# Designing a minibinder for uridine kinase

The target is uridine kinase from Microbacteriaceae.

Target sequence: MMLPPTPRVLFVRQLVSAIRRDSPAGRVVVAVDGGRIGGTGFADDLAAVFREAGADTFRASLAGFHTSRAYRTRLGPETPEGYYRDAYDLVALRRVLLDPFRLGGSAGFQTASFDEARDQPVEARWLTAGPDAVLVVDGEFPLRPALRGDWNASVLLVNVPQTEAYVEDAHPREHATHLVDESDPAQPRWAAR

Starting binder sequence: MTEKEFIKAVNKVNMKMLLEYKKMLKKELKEHGDKMPESERKETEKGIKELDELYEKVEKLND

Folding the sequences together gives this model.
Amino acid sequence: MMLPPTPRVLFVRQLVSAIRRDSPAGRVVVAVDGGRIGGTGFADDLAAVFREAGADTFRASLAGFHTSRAYRTRLGPETPEGYYRDAYDLVALRRVLLDPFRLGGSAGFQTASFDEARDQPVEARWLTAGPDAVLVVDGEFPLRPALRGDWNASVLLVNVPQTEAYVEDAHPREHATHLVDESDPAQPRWAAR
Amino acid sequence: MTEKEFIKAVNKVNMKMLLEYKKMLKKELKEHGDKMPESERKETEKGIKELDELYEKVEKLND
Repeated sequence: MMLPPTPRVLFVRQLVSAIRRDSPAGRVVVAVDGGRIGGTGFADDLAAVFREAGADTFRASLAGFHTSRAYRTRLGPETPEGYYRDAYDLVALRRVLLDPFRLGGSAGFQTASFDEARDQPVEARWLTAGPDAVLVVDGEFPLRPALRGDWNASVLLVNVPQTEAYVEDAHPREHATHLVDESDPAQPRWAAR
Repeated sequence: MTEKEFIKAVNKVNMKMLLEYKKMLKKELKEHGDKMPESERKETEKGIKELDELYEKVEKLND
């Protein structure tokens, strides 16, 4: 089914085409870095355009892999540096989502392990996907060195402020495959590096 | 192929899709326009005009 074509949809189609050119076969994992929640809408639209193009497309957010408040405050009040280090359970993220999705075949995966709002673990459904499926993940700090190799493509929303701890450690503007200015959400634009 | 050339090629596909979507909206008006609420019919007509404007903008960028 064709999406209503707006300037935004046309832009996202350019992005999907570029990702497919760079990853023409096999499963594709795409990160959208718009900070904590600023990338959610763009990631939803990216997934919708992948589906329009016929891809079996899955959505996850890094927020679904948050650590508990107790863990994050175990050493005292949370600092920006501590949040960057501790906020996300990268072991769970790899074990239940990124590694099995990238492995392919009949391997099952989950799109969340934690419910941040309830501050509780969650028992998400196990999913399977076809050989050319797409996974779009939004959230904070996806370009940290520990995760940098997990994405086929990454989109940085350059209009969203990033914390100093992340920028100094990860240099997301230097490492993202696509730079997008979404200061006008109706008309996203390519950004210069 | 340069990145600029690639984007121009994608925009040609986008322009074709704009024309197909406009055709769909015009068909909807022809077949069901008399039975639509007036507000829905006006919104569809506005959408067609906006598609024409978007087509021209994309075409100019590809020049």

Every structure and binding outcome described here is a computed prediction, not a measurement.

## 1. L61E and D63Q

Problem: What happens when the starting binder takes L61E in helix 2 and D63Q in its terminal loop?

Solution: The modelled interface improves greatly, and this mutant becomes the running best. Neither position touches the target steadily before or after, but binder K57 gains a hydrogen bond to target Q187. Any benefit is probably indirect, and neither edit can be credited alone.

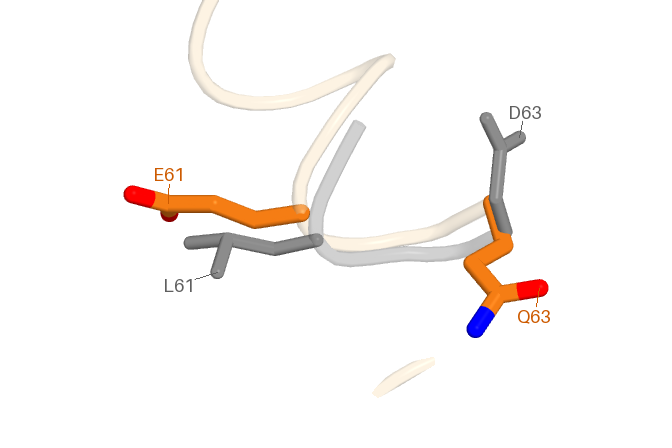
L61E and D63Q, with old side chains gray and new ones orange; target residues, blue in other close-ups, are too distant to draw. Only one of the repeated predictions is pictured each time, with dashes for its possible hydrogen bonds; the description keeps to bonds found in a majority of the models.

## 2. L18F and E20D

Problem: How does helix 1 respond to L18F with E20D?

Solution: The pair is computed to be highly unfavorable and is dropped. Binder L18 rests against target P5, and binder E20 grazes target M2, but the mutant has no reliable predicted placement. A rigid phenyl ring may fit poorly beside the proline, though the shortened acid could also contribute.

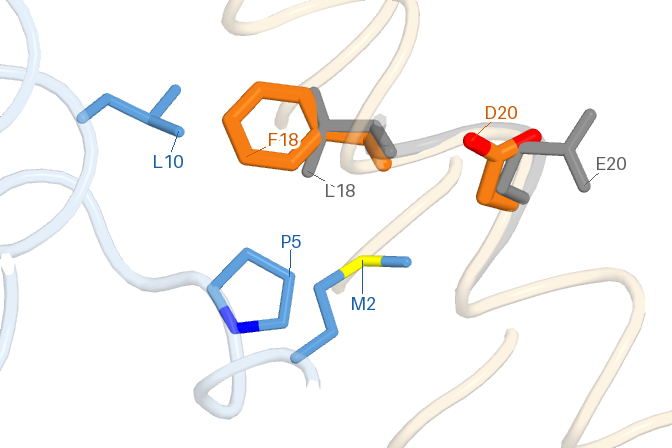
L18F and E20D laid onto the earlier pose, with target M2, P5 and L10.

## 3. L18K and Y21F

Problem: What do L18K and Y21F, both in helix 1, do?

Solution: This mutant is expected to be a much weaker binder, so neither edit stays. Binder L18 and Y21 together cover target M2, P4 and P5; after the edits, no convincing complex emerges. Lysine would bring a charge to this nonpolar patch, and losing the tyrosine hydroxyl may matter too.

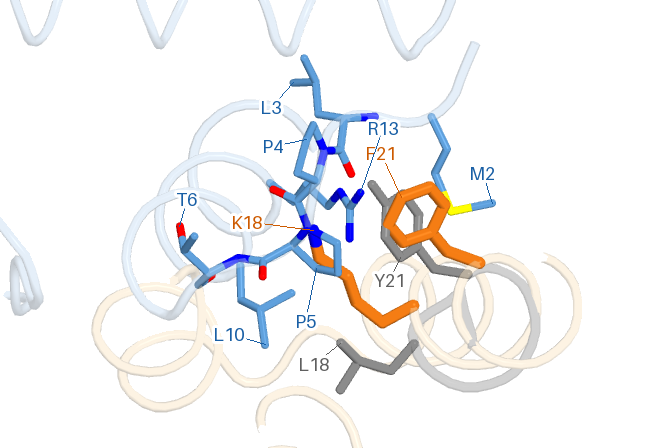
L18K and Y21F overlaid on the earlier pose, with target residues including M2, P4 and P5.

## 4. N14H and Y21S

Problem: How do the helix 1 edits N14H and Y21S fare?

Solution: The modelled interface deteriorates sharply, and both are discarded. Binder N14 hydrogen-bonds to target R13 and the backbone of target L10, a geometry histidine may not reproduce. Serine removes the ring covering target M2, P4 and P5. Either change could explain why the mutant's position is uncertain.

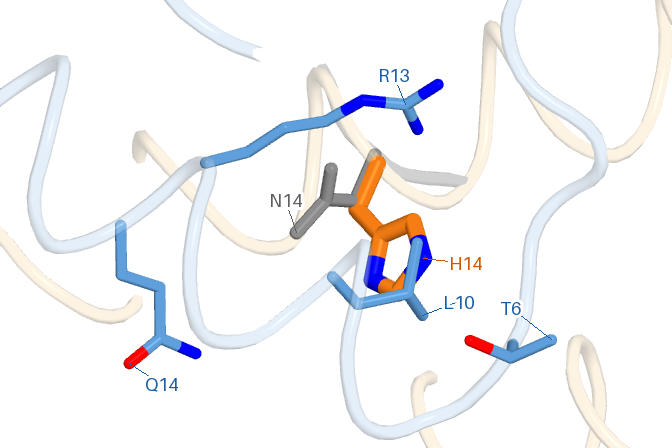
N14H laid onto the earlier pose, with target T6, L10, R13 and Q14.

## 5. I7N and N14F

Problem: What if helix 1 carries I7N and N14F?

Solution: A far weaker binder is expected, and the running best stands. Binder I7, which lies against target Q14, turns polar, while phenylalanine cannot make the side-chain hydrogen bonds of binder N14. The predicted complex is too uncertain to assign new contacts.

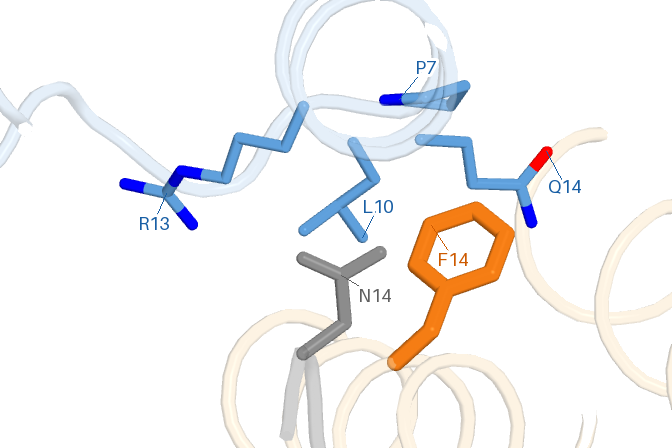
N14F with target P7, L10, R13 and Q14.

## 6. E3H and F6L

Problem: What follows from E3H and F6L near the start of helix 1?

Solution: The modelled interface is about as good as before, and the edits are not adopted. Binder H3 meets target W190 in place of the salt bridge to target R21, which gains a backbone hydrogen bond from binder M1. Leucine keeps the phenylalanine's contacts with target S17, A18 and R21, suggesting that an aromatic ring is optional here.

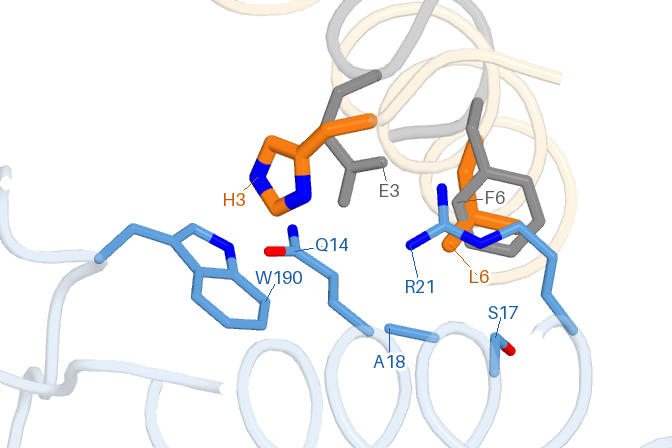
E3H and F6L with target Q14, S17, A18, R21 and W190.

## 7. N14W and L51I

Problem: How does N14W in helix 1 combine with L51I in helix 2?

Solution: The combination is computed to be strongly unfavorable and is set aside. No dependable binding mode remains. Tryptophan is probably a poor substitute for the compact amide bonded to target L10 and R13. Isoleucine also reshapes the side chain facing target P5, with unknown effect.

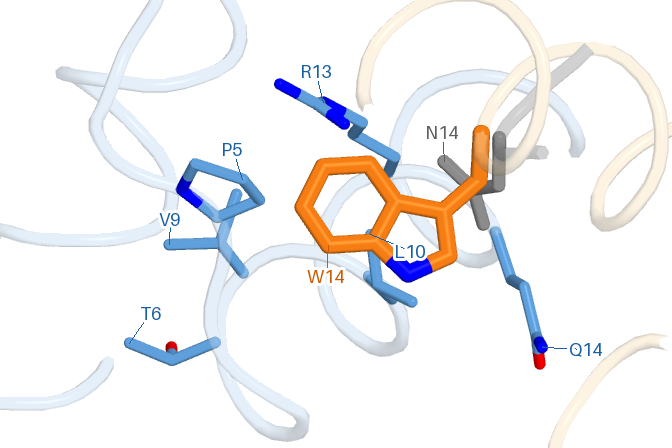
N14W overlaid on the earlier pose, with target residues including L10, R13 and Q14.

## 8. S39E and E50A

Problem: What comes of S39E and E50A in helix 2?

Solution: The modelled interface deteriorates severely, so neither is kept. Neither original residue steadily touches the target, yet the mutant cannot be placed with confidence. The contacts do not explain this result.

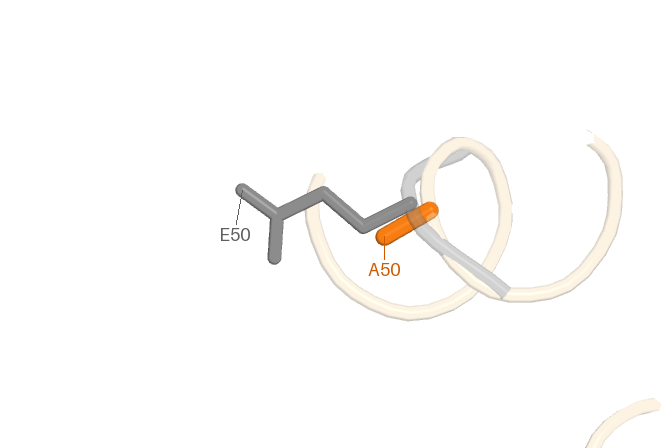
E50A laid onto the earlier pose, with no target residue near enough to draw.

## 9. L18M and L51T

Problem: What if helix 1 takes L18M and helix 2 takes L51T?

Solution: This mutant is expected to be a stronger binder and becomes the running best. Both positions still touch target P5, and binder M18 also reaches target L10, perhaps because methionine is long and flexible. Binder N14, E20 and L54 gain packing against target R13, M2 and P5, respectively. Meanwhile, binder M17 leaves target M2, and binder K57 loses its bond to target Q187. The two edits' contributions cannot be separated.

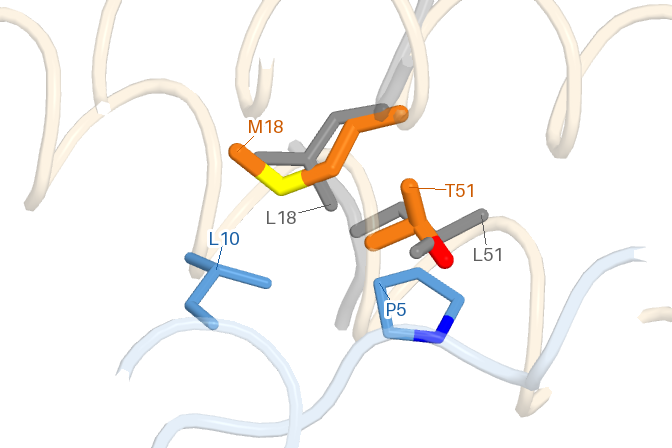
L18M and L51T with target P5 and L10.

## 10. E3R and Y21R

Problem: How do two arginines in helix 1, E3R and Y21R, perform?

Solution: They are computed to be very unfavorable and are dropped. Binder position 3 loses its salt bridge to target R21, which it may now repel, and only brushes target W190. Arginine at binder position 21 retains target P4 and P5 but loses target M2, although binder M17 regains that contact.

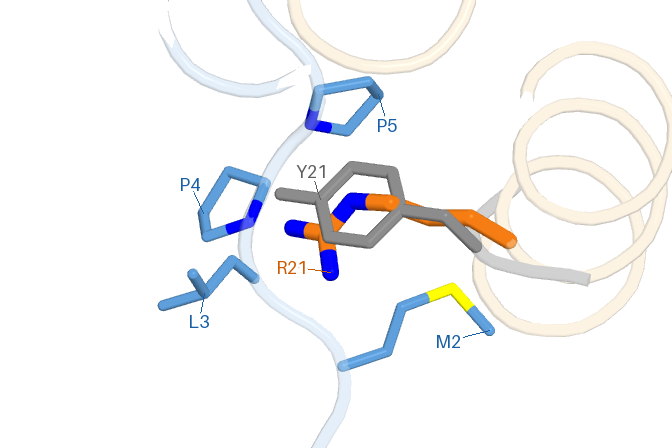
Y21R with target M2, L3, P4 and P5.

## 11. F6L and L54S

Problem: What is the effect of F6L in helix 1 with L54S in helix 2?

Solution: A much weaker binder is expected, leaving the running best unchanged. Binder L6 still covers target S17, A18 and R21. However, where binder L54 nestles against target P5, T6, P7 and L10, serine hardly reaches the surface. Since F6L is tolerated in mutant 6, the lost nonpolar bulk at position 54 is the likelier cause.

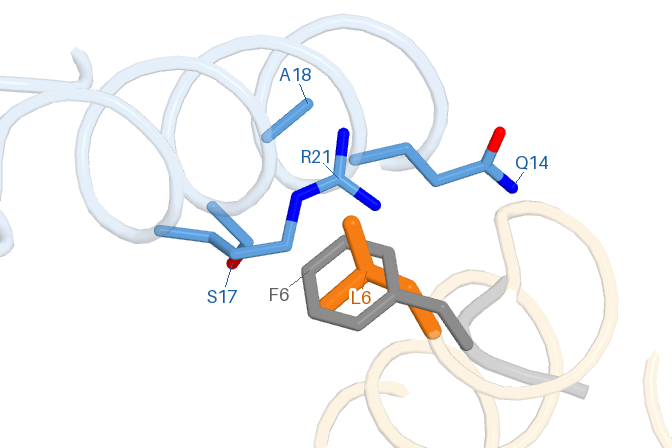
F6L with target Q14, S17, A18 and R21.

## 12. F6Y and M17A

Problem: How does helix 1 take to F6Y and M17A?

Solution: The modelled interface deteriorates greatly, and both edits are discarded. The binder shifts: its position 6 leaves target S17, A18 and R21 for D99 and L103, hydrogen-bonding to D99, while its position 17 moves from target R13 to W126. The added hydroxyl, the shortened side chain or both may undermine the original fit.

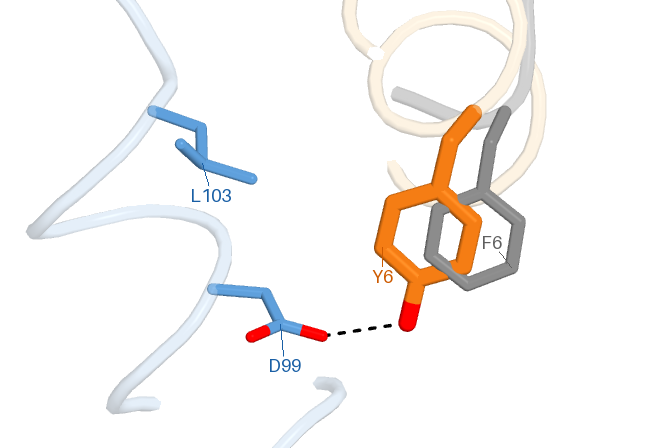
F6Y with target D99 and L103, the old binder laid onto the new pose.

## 13. E3R and L54F

Problem: What results from E3R in helix 1 and L54F in helix 2?

Solution: This pair is computed to be highly unfavorable and goes no further. Arginine removes the acid that pairs with target R21, and phenylalanine may not match leucine's fit against target P5, T6, P7 and L10. With no trustworthy pose, both explanations remain tentative.

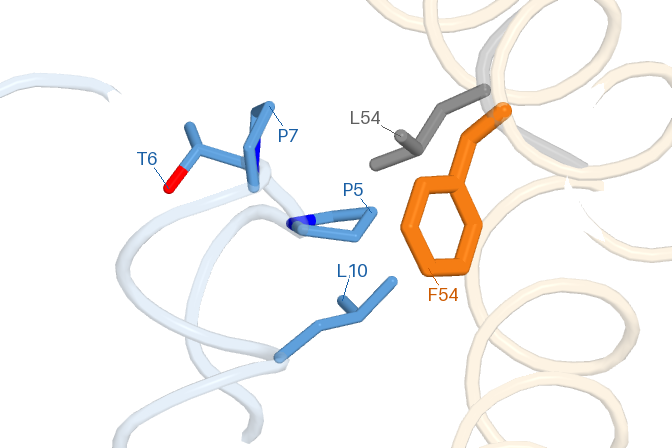
L54F laid onto the earlier pose, with target P5, T6, P7 and L10.

## 14. K26Q and T44I

Problem: What do K26Q in helix 1 and T44I in helix 2 bring?

Solution: They are computed to be roughly neutral, and the running best stays. Neither position contacts the target steadily before or after, which may be why removing a charge and a hydroxyl matters little.

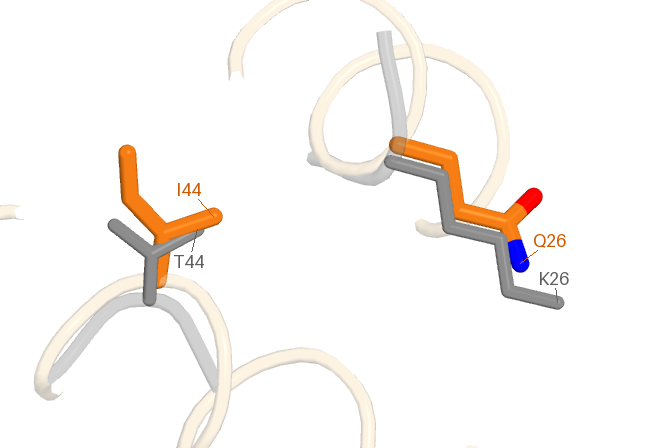
K26Q and T44I, with no target residue close enough to draw.

## 15. I7G and N14F

Problem: How do I7G and N14F fare together in helix 1?

Solution: The mutant is expected to be a far weaker binder and is dropped. Glycine removes the side chain touching target Q14 and W190 and may loosen the helix. Phenylalanine again removes the amide bonded to target L10 and R13, and the binder's placement becomes unreliable.

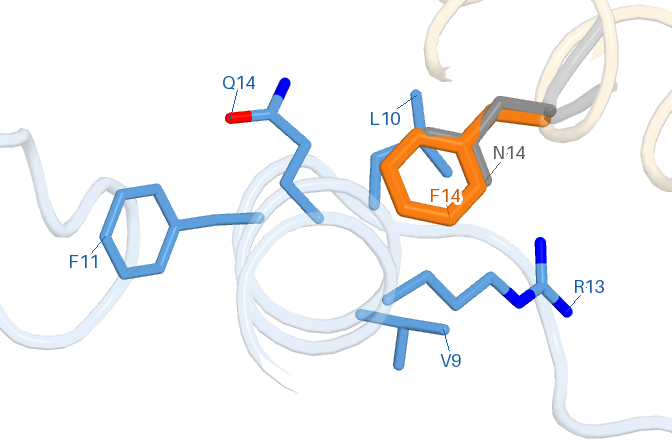
N14F overlaid on the earlier pose, with target residues including L10, R13 and Q14.

## 16. N14G and L54M

Problem: What if N14G in helix 1 accompanies L54M in helix 2?

Solution: The modelled interface deteriorates steeply, so neither edit stays. No clear binding mode is found. Glycine has no side chain to offer target L10 and R13, which could mask whether methionine suits the patch around target P7.

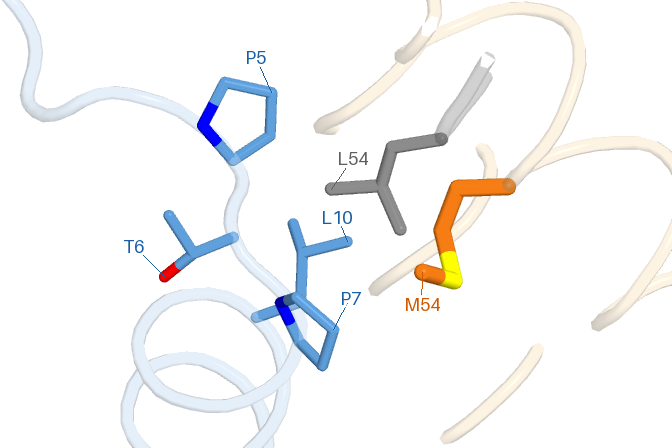
L54M with target P5, T6, P7 and L10.

## 17. N14V and T51L

Problem: How does N14V in helix 1 perform with T51L in helix 2?

Solution: The edits are computed to be strongly unfavorable and are set aside. The mutant has no credible docked position. Leucine at binder position 51 sits against target P5 in earlier designs, so suspicion falls on valine, which is near asparagine in size but cannot replace its hydrogen bonds.

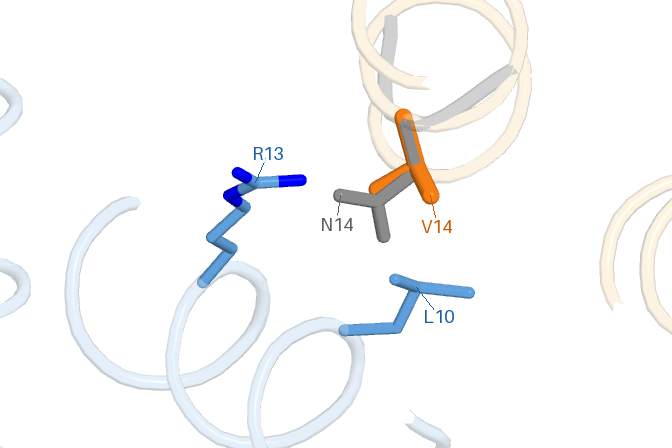
N14V laid onto the earlier pose, with target L10 and R13.

## 18. M18L and G47K

Problem: What happens with M18L in helix 1 and G47K in helix 2?

Solution: A weaker binder is expected, and neither edit is kept. Binder L18 holds target P5 but loses target L10, while binder position 47 still makes no steady contact. Binder E20 and T51 lose their packing on target M2 and P5, though binder M17 and K57 regain target M2 and Q187. This fits a benefit from methionine's reach, without ruling out a cost from G47K.

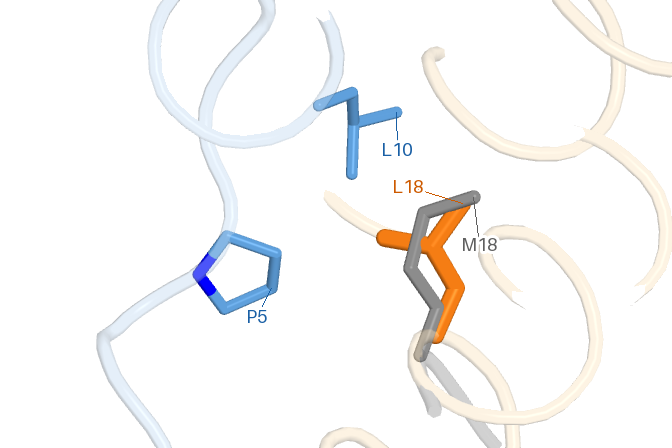
M18L with target P5 and L10.

## What this target wants from a binder

The overall best is mutant 9, carrying L18M, L51T, L61E and D63Q. Its interface is confidently modelled, and it is expected to be a much stronger binder than the start.

Final sequence: MTEKEFIKAVNKVNMKMMLEYKKMLKKELKEHGDKMPESERKETEKGIKETDELYEKVEKENQ

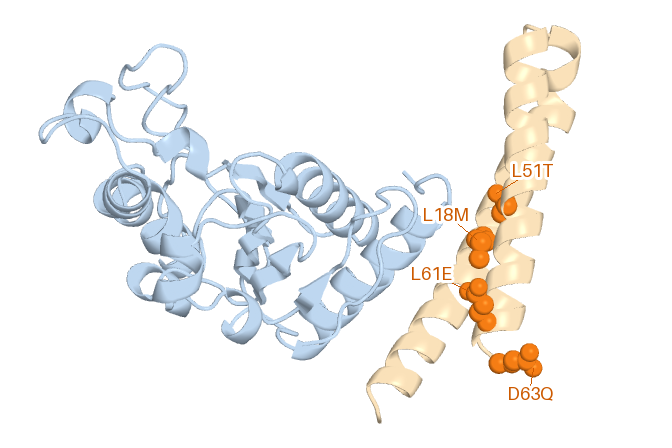
The final complex, with the target pale blue, the binder pale orange and side chains that differ from the start as orange spheres.

The predictions favor asparagine at binder position 14, hydrogen-bonded to target R13 and the backbone of target L10. Every replacement tried fares far worse, although each comes with a second edit.

Nearby, they favor well-fitted, largely nonpolar packing: flexible binder M18 on target P5 and L10, aromatic binder Y21 on target M2, P4 and P5, and binder L54 on target P5, T6, P7 and L10. The small binder T51 also meets target P5.

Along the target's helix, the favored binder places a hydrophobic F6 or L6 against target S17, A18 and R21. Binder I7 and V10 lie against target Q14, binder N11 hydrogen-bonds to it, and binder M17 covers target R13. Binder E3 pairs with target R21, though histidine is tolerated there alongside F6L. Binder E61 and Q63 are favored together despite making no steady contact.

Judging from paired edits, the predictions argue against arginine at binder position 3, phenylalanine or lysine at 18, replacing N14, Y21 or L54, and combining F6Y with M17A or S39E with E50A.